Designing a nanobody against a mechanosensitive ion channel family protein

The target is a mechanosensitive ion channel family protein from Bacteroidota, possibly a single domain of it.

Target sequence: MSIEKARKVAIDTMLTHPLILKTPAPEVNVLKVGDGMVTLAIRPYCAQENYWDVYFQIQEAIKSAFDSNGIAGPVPHRVLISKPA

Starting nanobody, numbered sequentially like the target: QVQLVESGGGLVQAGGSLRLSCAASGFTFSEAVFAWYRQAPGKEREWVAAITPSNGFTRYADSVKGRFTISRDNAKNTVYLQMNSLKPEDTAVYYCNVDVVDEYYRVSEYWGQGTQVTVSA

All structures and binding outcomes here are computed predictions, with no affinity measurements behind them.

Q: The starting nanobody is the first template. Its CDR2 residue N55 grazes target S68 and N69, while Y105 in CDR3 hydrogen-bonds to target E4 and rests against R7 and I11. What do N55Y and Y105I do?

A: They bring a large predicted loss, with no reliable pose. Added bulk at 55 or the missing ring and hydroxyl at 105 could be responsible.

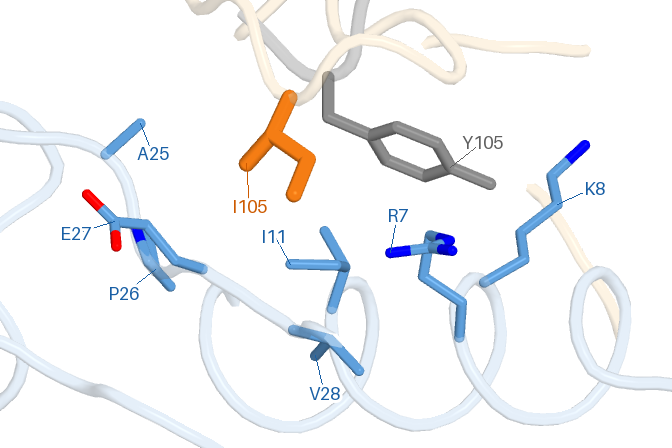
Y105I near target R7, K8 and I11, with the old side chain gray, the new one orange and target residues blue. Here and below, any dashes link polar atoms that lie close in one sampled model; some don't hold up in repeat predictions, and the text doesn't count them.

Q: Binder T52 in CDR2 lies against target D12, and D99 in CDR3 forms a salt bridge with target K22. How does T52W with D99E fare?

A: The modelled interface deteriorates sharply, and the placement becomes uncertain. Glutamate keeps the charge, so crowding by tryptophan is a plausible, though unisolated, cause.

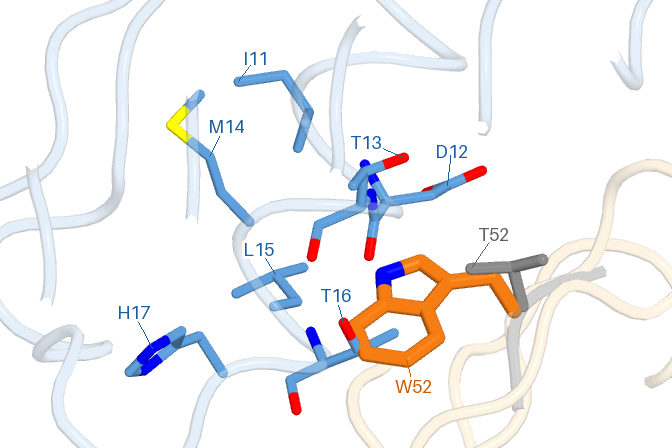
T52W overlaid on the template's pose, near target D12, L15 and T16.

Q: What about G56P, at a CDR2 position without steady target contact, together with D99L, which removes the salt bridge to target K22?

A: This is a predicted gain, and the mutant becomes the template. L99 packs against target L15 and K22, whose long carbon stem can suit a nonpolar partner. Binder N55 gains a backbone hydrogen bond to target N69, and binder R59 a hydrogen bond to T16, while binder E109 loosens from K22. P56 still makes no steady contact but may stiffen the loop, so either mutation could contribute.

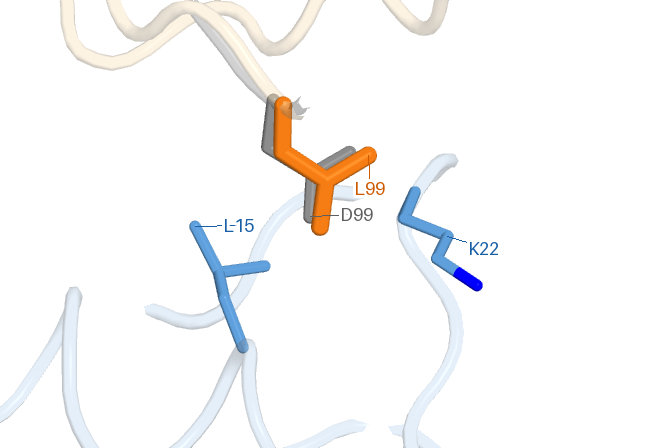
D99L beside target L15 and K22.

Q: Binder L99 now sits against target L15 and K22, and nearby V101 only brushes D12 and L15. What follows from L99R and V101L?

A: The result is a predicted loss. R99 hydrogen-bonds to the backbone of target L15, and L101 packs against target K8, I11 and L15. Trading leucine's packing for a positive charge near target K22 may cost more than these contacts return.

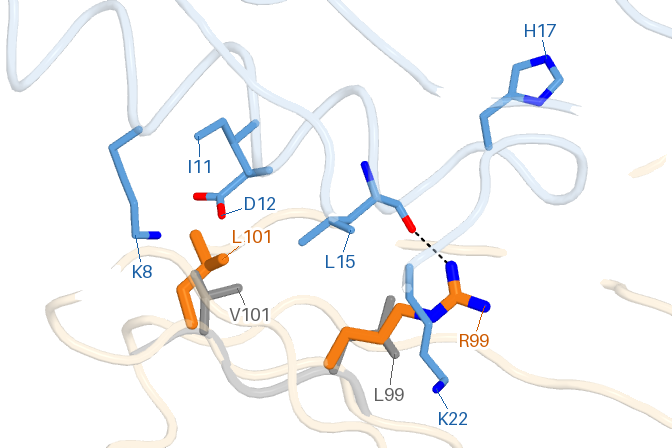
L99R and V101L among target K8, I11, L15 and K22.

Q: In the template, CDR2 residue P53 touches target D12, and Y105 touches target R7 and I11. How do P53L and Y105F compare?

A: The modelled interface deteriorates. F105 keeps both neighbours, but L53 has no steady contact, and binder N55 loses its bond to target N69. This suggests that proline helps shape CDR2, although tyrosine's hydroxyl may also matter.

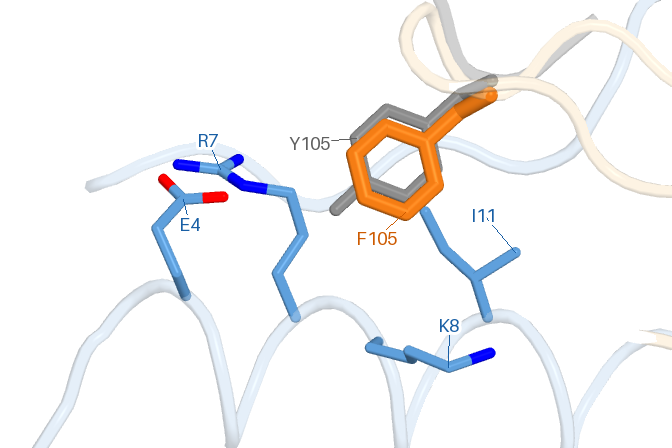
Y105F beside target E4, R7, K8 and I11.

Q: Binder E31 in CDR1 makes a backbone hydrogen bond with target K8, and L99 contacts target L15 and K22. What happens with E31T and L99I?

A: Predicted binding weakens. I99 keeps the same partners, but T31 only skims target K8, and binder R59 loses its hydrogen bond to T16. Removing an acid near K8 may hurt, as may isoleucine's branching close to the backbone.

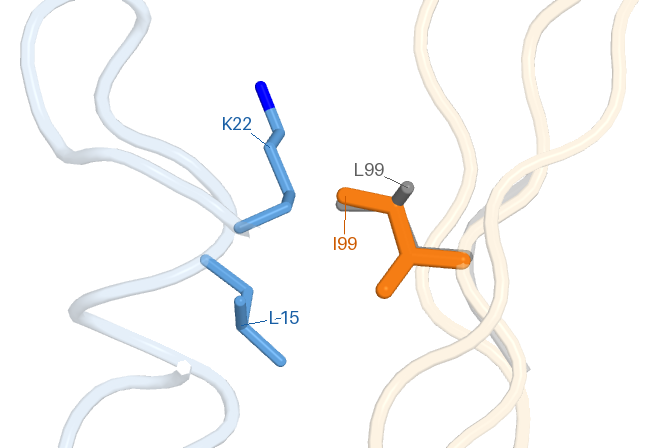
L99I beside target L15 and K22.

Q: Binder V33 in CDR1 meets target D12 and L15, and A50 in CDR2 meets T16. What is the effect of V33W and A50F?

A: A large predicted loss follows, and no dependable pose emerges. Both small residues face the same target helix, probably leaving too little room for the pair of aromatic replacements.

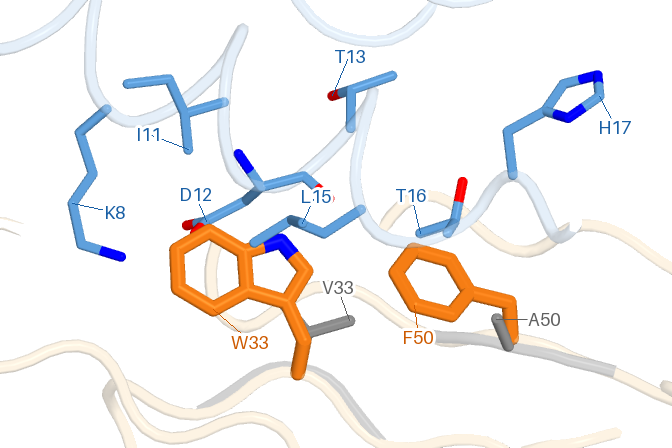
V33W and A50F overlaid on the template's pose, near target D12, L15 and T16.

Q: Binder S54 in CDR2 lightly touches target N69, while V107 in CDR3 lies against target L15 and K22. Where do S54K and V107I lead?

A: The modelled interface deteriorates severely, leaving the pose unresolved. Both side chains grow and one gains a charge, but the contacts do not explain so large a drop.

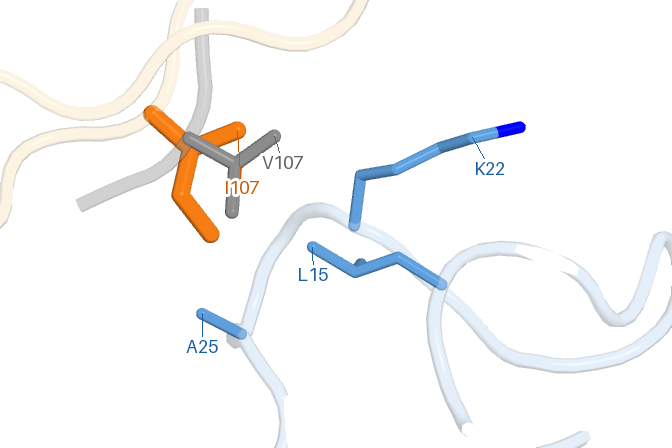
V107I overlaid on the template's pose, near target L15, K22 and A25.

Q: Binder R59 in CDR2 hydrogen-bonds to target T16 and packs against T16 and H17. How does R59W do alongside Y105R, at the tyrosine touching target R7 and I11?

A: The predicted loss is large, with no trustworthy placement. Rigid tryptophan may be unable to copy arginine's reach, and R105 could be repelled by target R7.

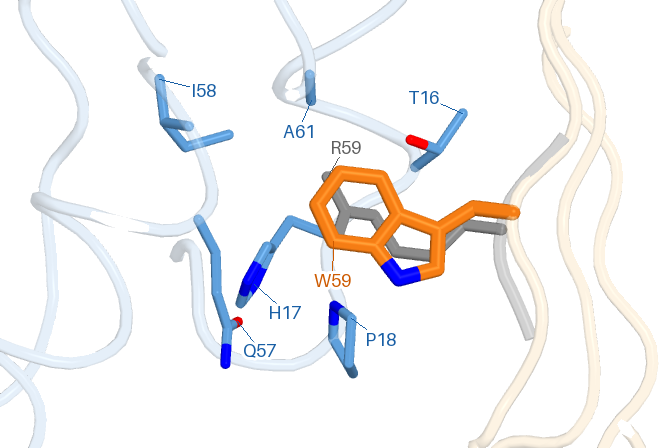
R59W near target T16, H17 and P18.

Q: Binder F57 in CDR2 spans target T13, A61, S64 and A65, and Y105 covers target R7 and I11. What comes of F57L with Y105I?

A: This mutant shows a predicted loss. L57 retains only target T13 and A61, and I105 only I11. The smaller side chains apparently cover these helical surfaces less well than rings do.

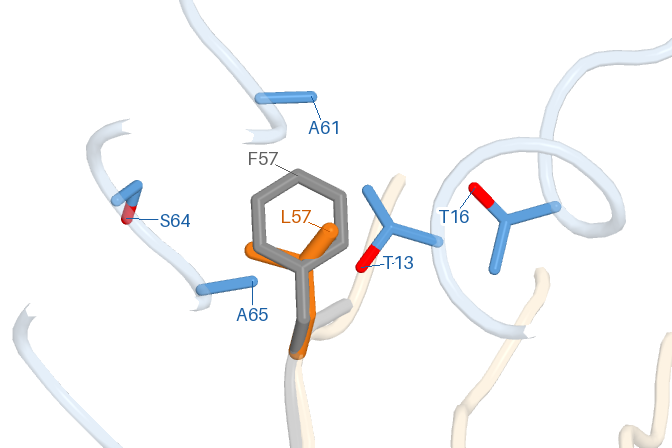
F57L among target T13, A61, S64 and A65.

Q: What if F57I replaces that ring over target T13, A61, S64 and A65, while R59W replaces the arginine bonded to target T16?

A: The modelled interface deteriorates greatly, and no convincing pose is found. Altering neighbouring CDR2 anchors together may leave the loop unsupported, though their separate costs are unknown.

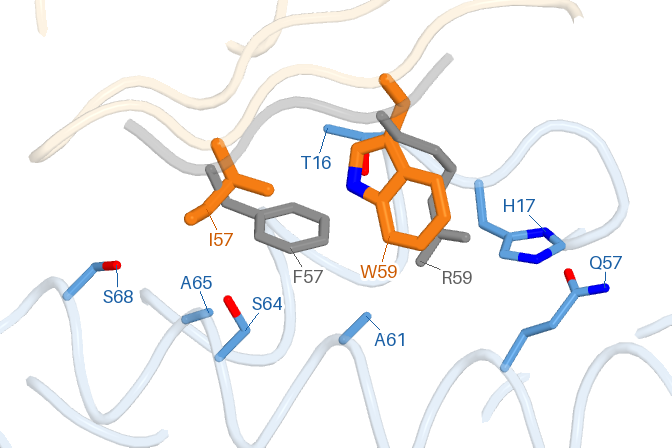
R59W and F57I near target T16, H17, A61, S64 and A65.

Q: Binder N55 has a backbone hydrogen bond with target N69, and L99 leans on target L15 and K22. How do N55E and L99D perform?

A: They give a predicted loss. D99 restores the salt bridge to target K22 but leaves L15, and E55 touches target N69 without the hydrogen bond. Binder R59 also loses its bond to T16. The charge pair seems insufficient compensation.

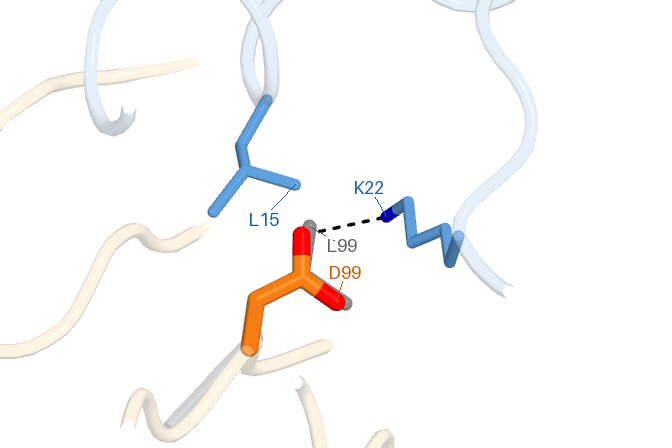
L99D beside target L15 and K22.

Q: Binder E31 bonds through the backbone to target K8, and E109 in CDR3 makes only glancing contact with target K22. What about E31T with E109D?

A: Predicted binding falls steeply, and the pose is uncertain. Removing one acid and shortening another may weaken attraction to these lysines, but the contacts hardly account for the size of the loss.

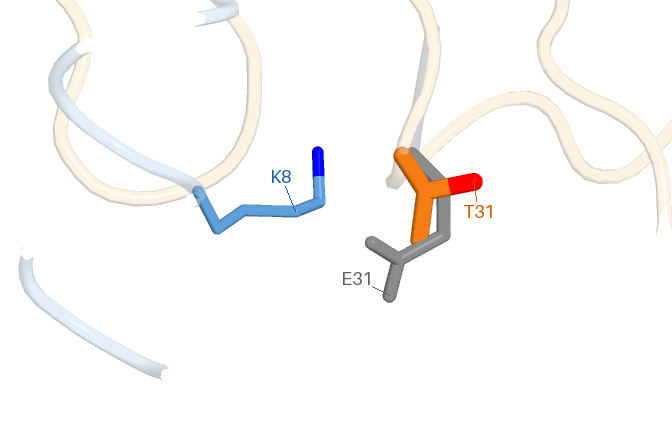
E31T overlaid on the template's pose, beside target K8.

Q: Binder Y105 rests on target R7 and I11, and V107 on target L15 and K22. How does Y105L with V107R turn out?

A: It produces a large predicted loss and no settled pose. Arginine probably suits neither the nonpolar target L15 nor the positive K22, and leucine offers less surface than tyrosine.

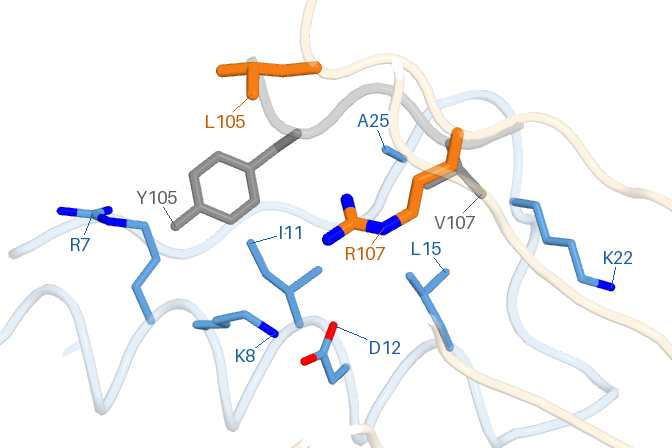
V107R and Y105L near target R7, I11, L15 and K22.

Q: Binder V33 contacts target D12 and L15, and L99 contacts target L15 and K22. What do V33T and L99D change?

A: The modelled interface deteriorates. T33 keeps target L15 but loses D12, while D99 touches L15 and forms the salt bridge with K22. Making both positions more polar likely gives that leucine poorer surroundings.

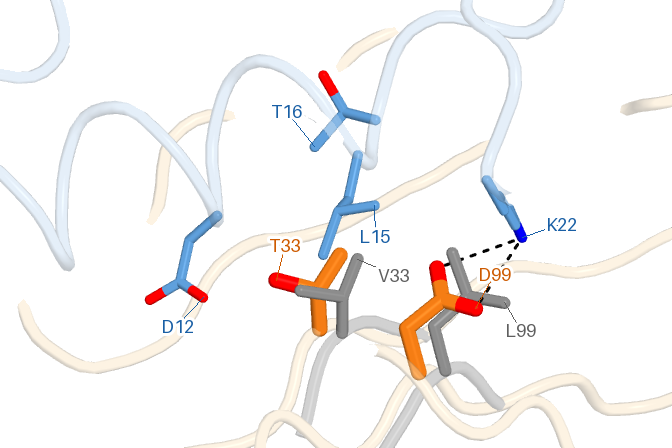
V33T and L99D near target D12, L15, T16 and K22.

Q: What happens with N55G, where the backbone bonds to target N69, and L99Y, at the position facing target L15 and K22?

A: The modelled interface improves, and this mutant becomes the template. Y99 keeps both partners, and G55 preserves the backbone bond. Binder S54 adds backbone and side-chain hydrogen bonds to target N69, and binder V107 reaches A25. Glycine may let CDR2 settle closer, while tyrosine may cover the leucine and lysine more broadly. Their contributions cannot be separated.

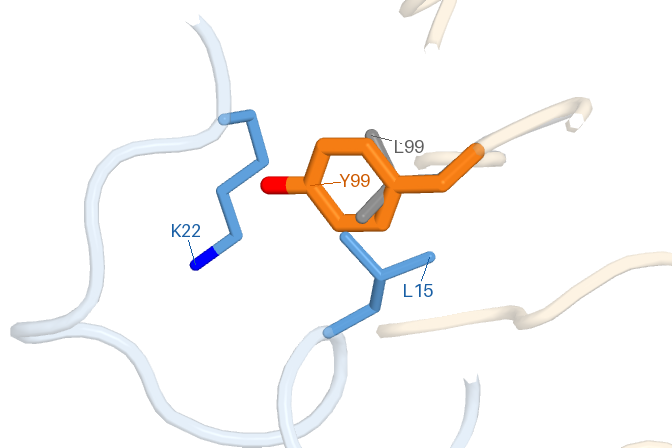
L99Y beside target L15 and K22.

Q: In this template, R59 still bonds to target T16 and touches H17, while Y105 lies across target R7, K8 and I11. What results from R59I and Y105D?

A: The outcome is a large predicted loss. I59 merely brushes target T16, D105 only grazes A25, and binder Y99 loses L15. The shorter side chains seem unable to reach their former partners, even with aspartate's charge opposing those of target R7 and K8.

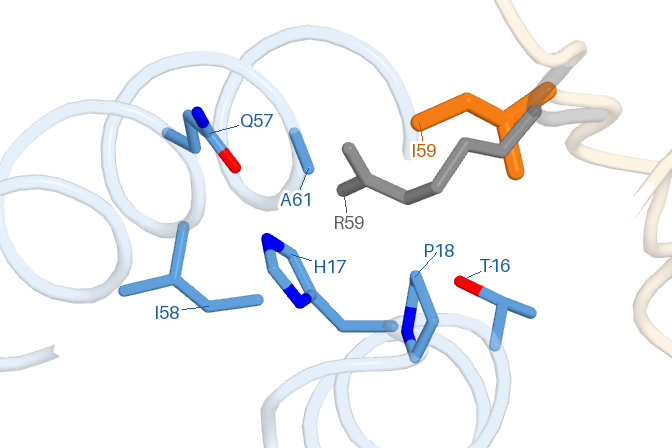
R59I near target T16, H17 and P18.

The best design is the N55G and L99Y mutant, which carries N55G, G56P and D99Y relative to the start. Its overall predicted gain is large, and its modelled interface is moderately confident.

Final sequence: QVQLVESGGGLVQAGGSLRLSCAASGFTFSEAVFAWYRQAPGKEREWVAAITPSGPFTRYADSVKGRFTISRDNAKNTVYLQMNSLKPEDTAVYYCNVYVVDEYYRVSEYWGQGTQVTVSA

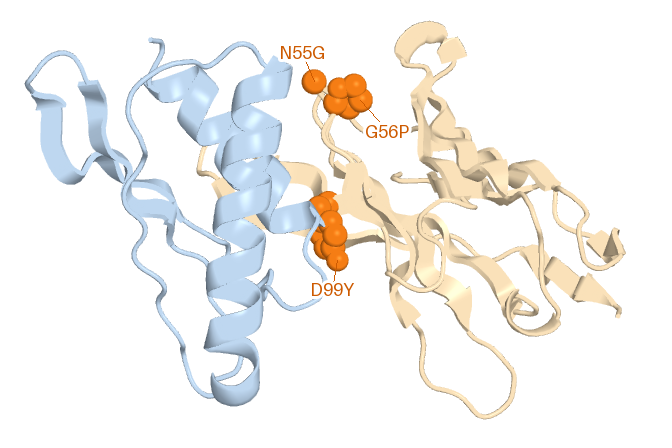
The whole final complex, with the target pale blue, the binder pale orange and side chains that differ from the start as orange spheres.

The predictions favor a binder that covers the target helix from R7 to T16 and extends to K22 and N69. Since mutations came in pairs, each positional preference is an inference. Around target L15 and K22, they favor tyrosine or leucine at binder position 99 over a charged residue, flanked by V33 and V107. Aromatic rings suit binder position 57, over target T13, A61, S64 and A65, and position 105, where tyrosine covers target R7, K8 and I11.

Binder R59 supplies reach and hydrogen bonding at target T16, and E31 is best retained beside target K8. A compact CDR2 turn of P53, S54, G55 and P56 suits target D12 and N69. The models argue against bulky rings at binder positions 33, 50 and 52, positive charges at 99, 105 and 107, and replacing F57, R59 or Y105.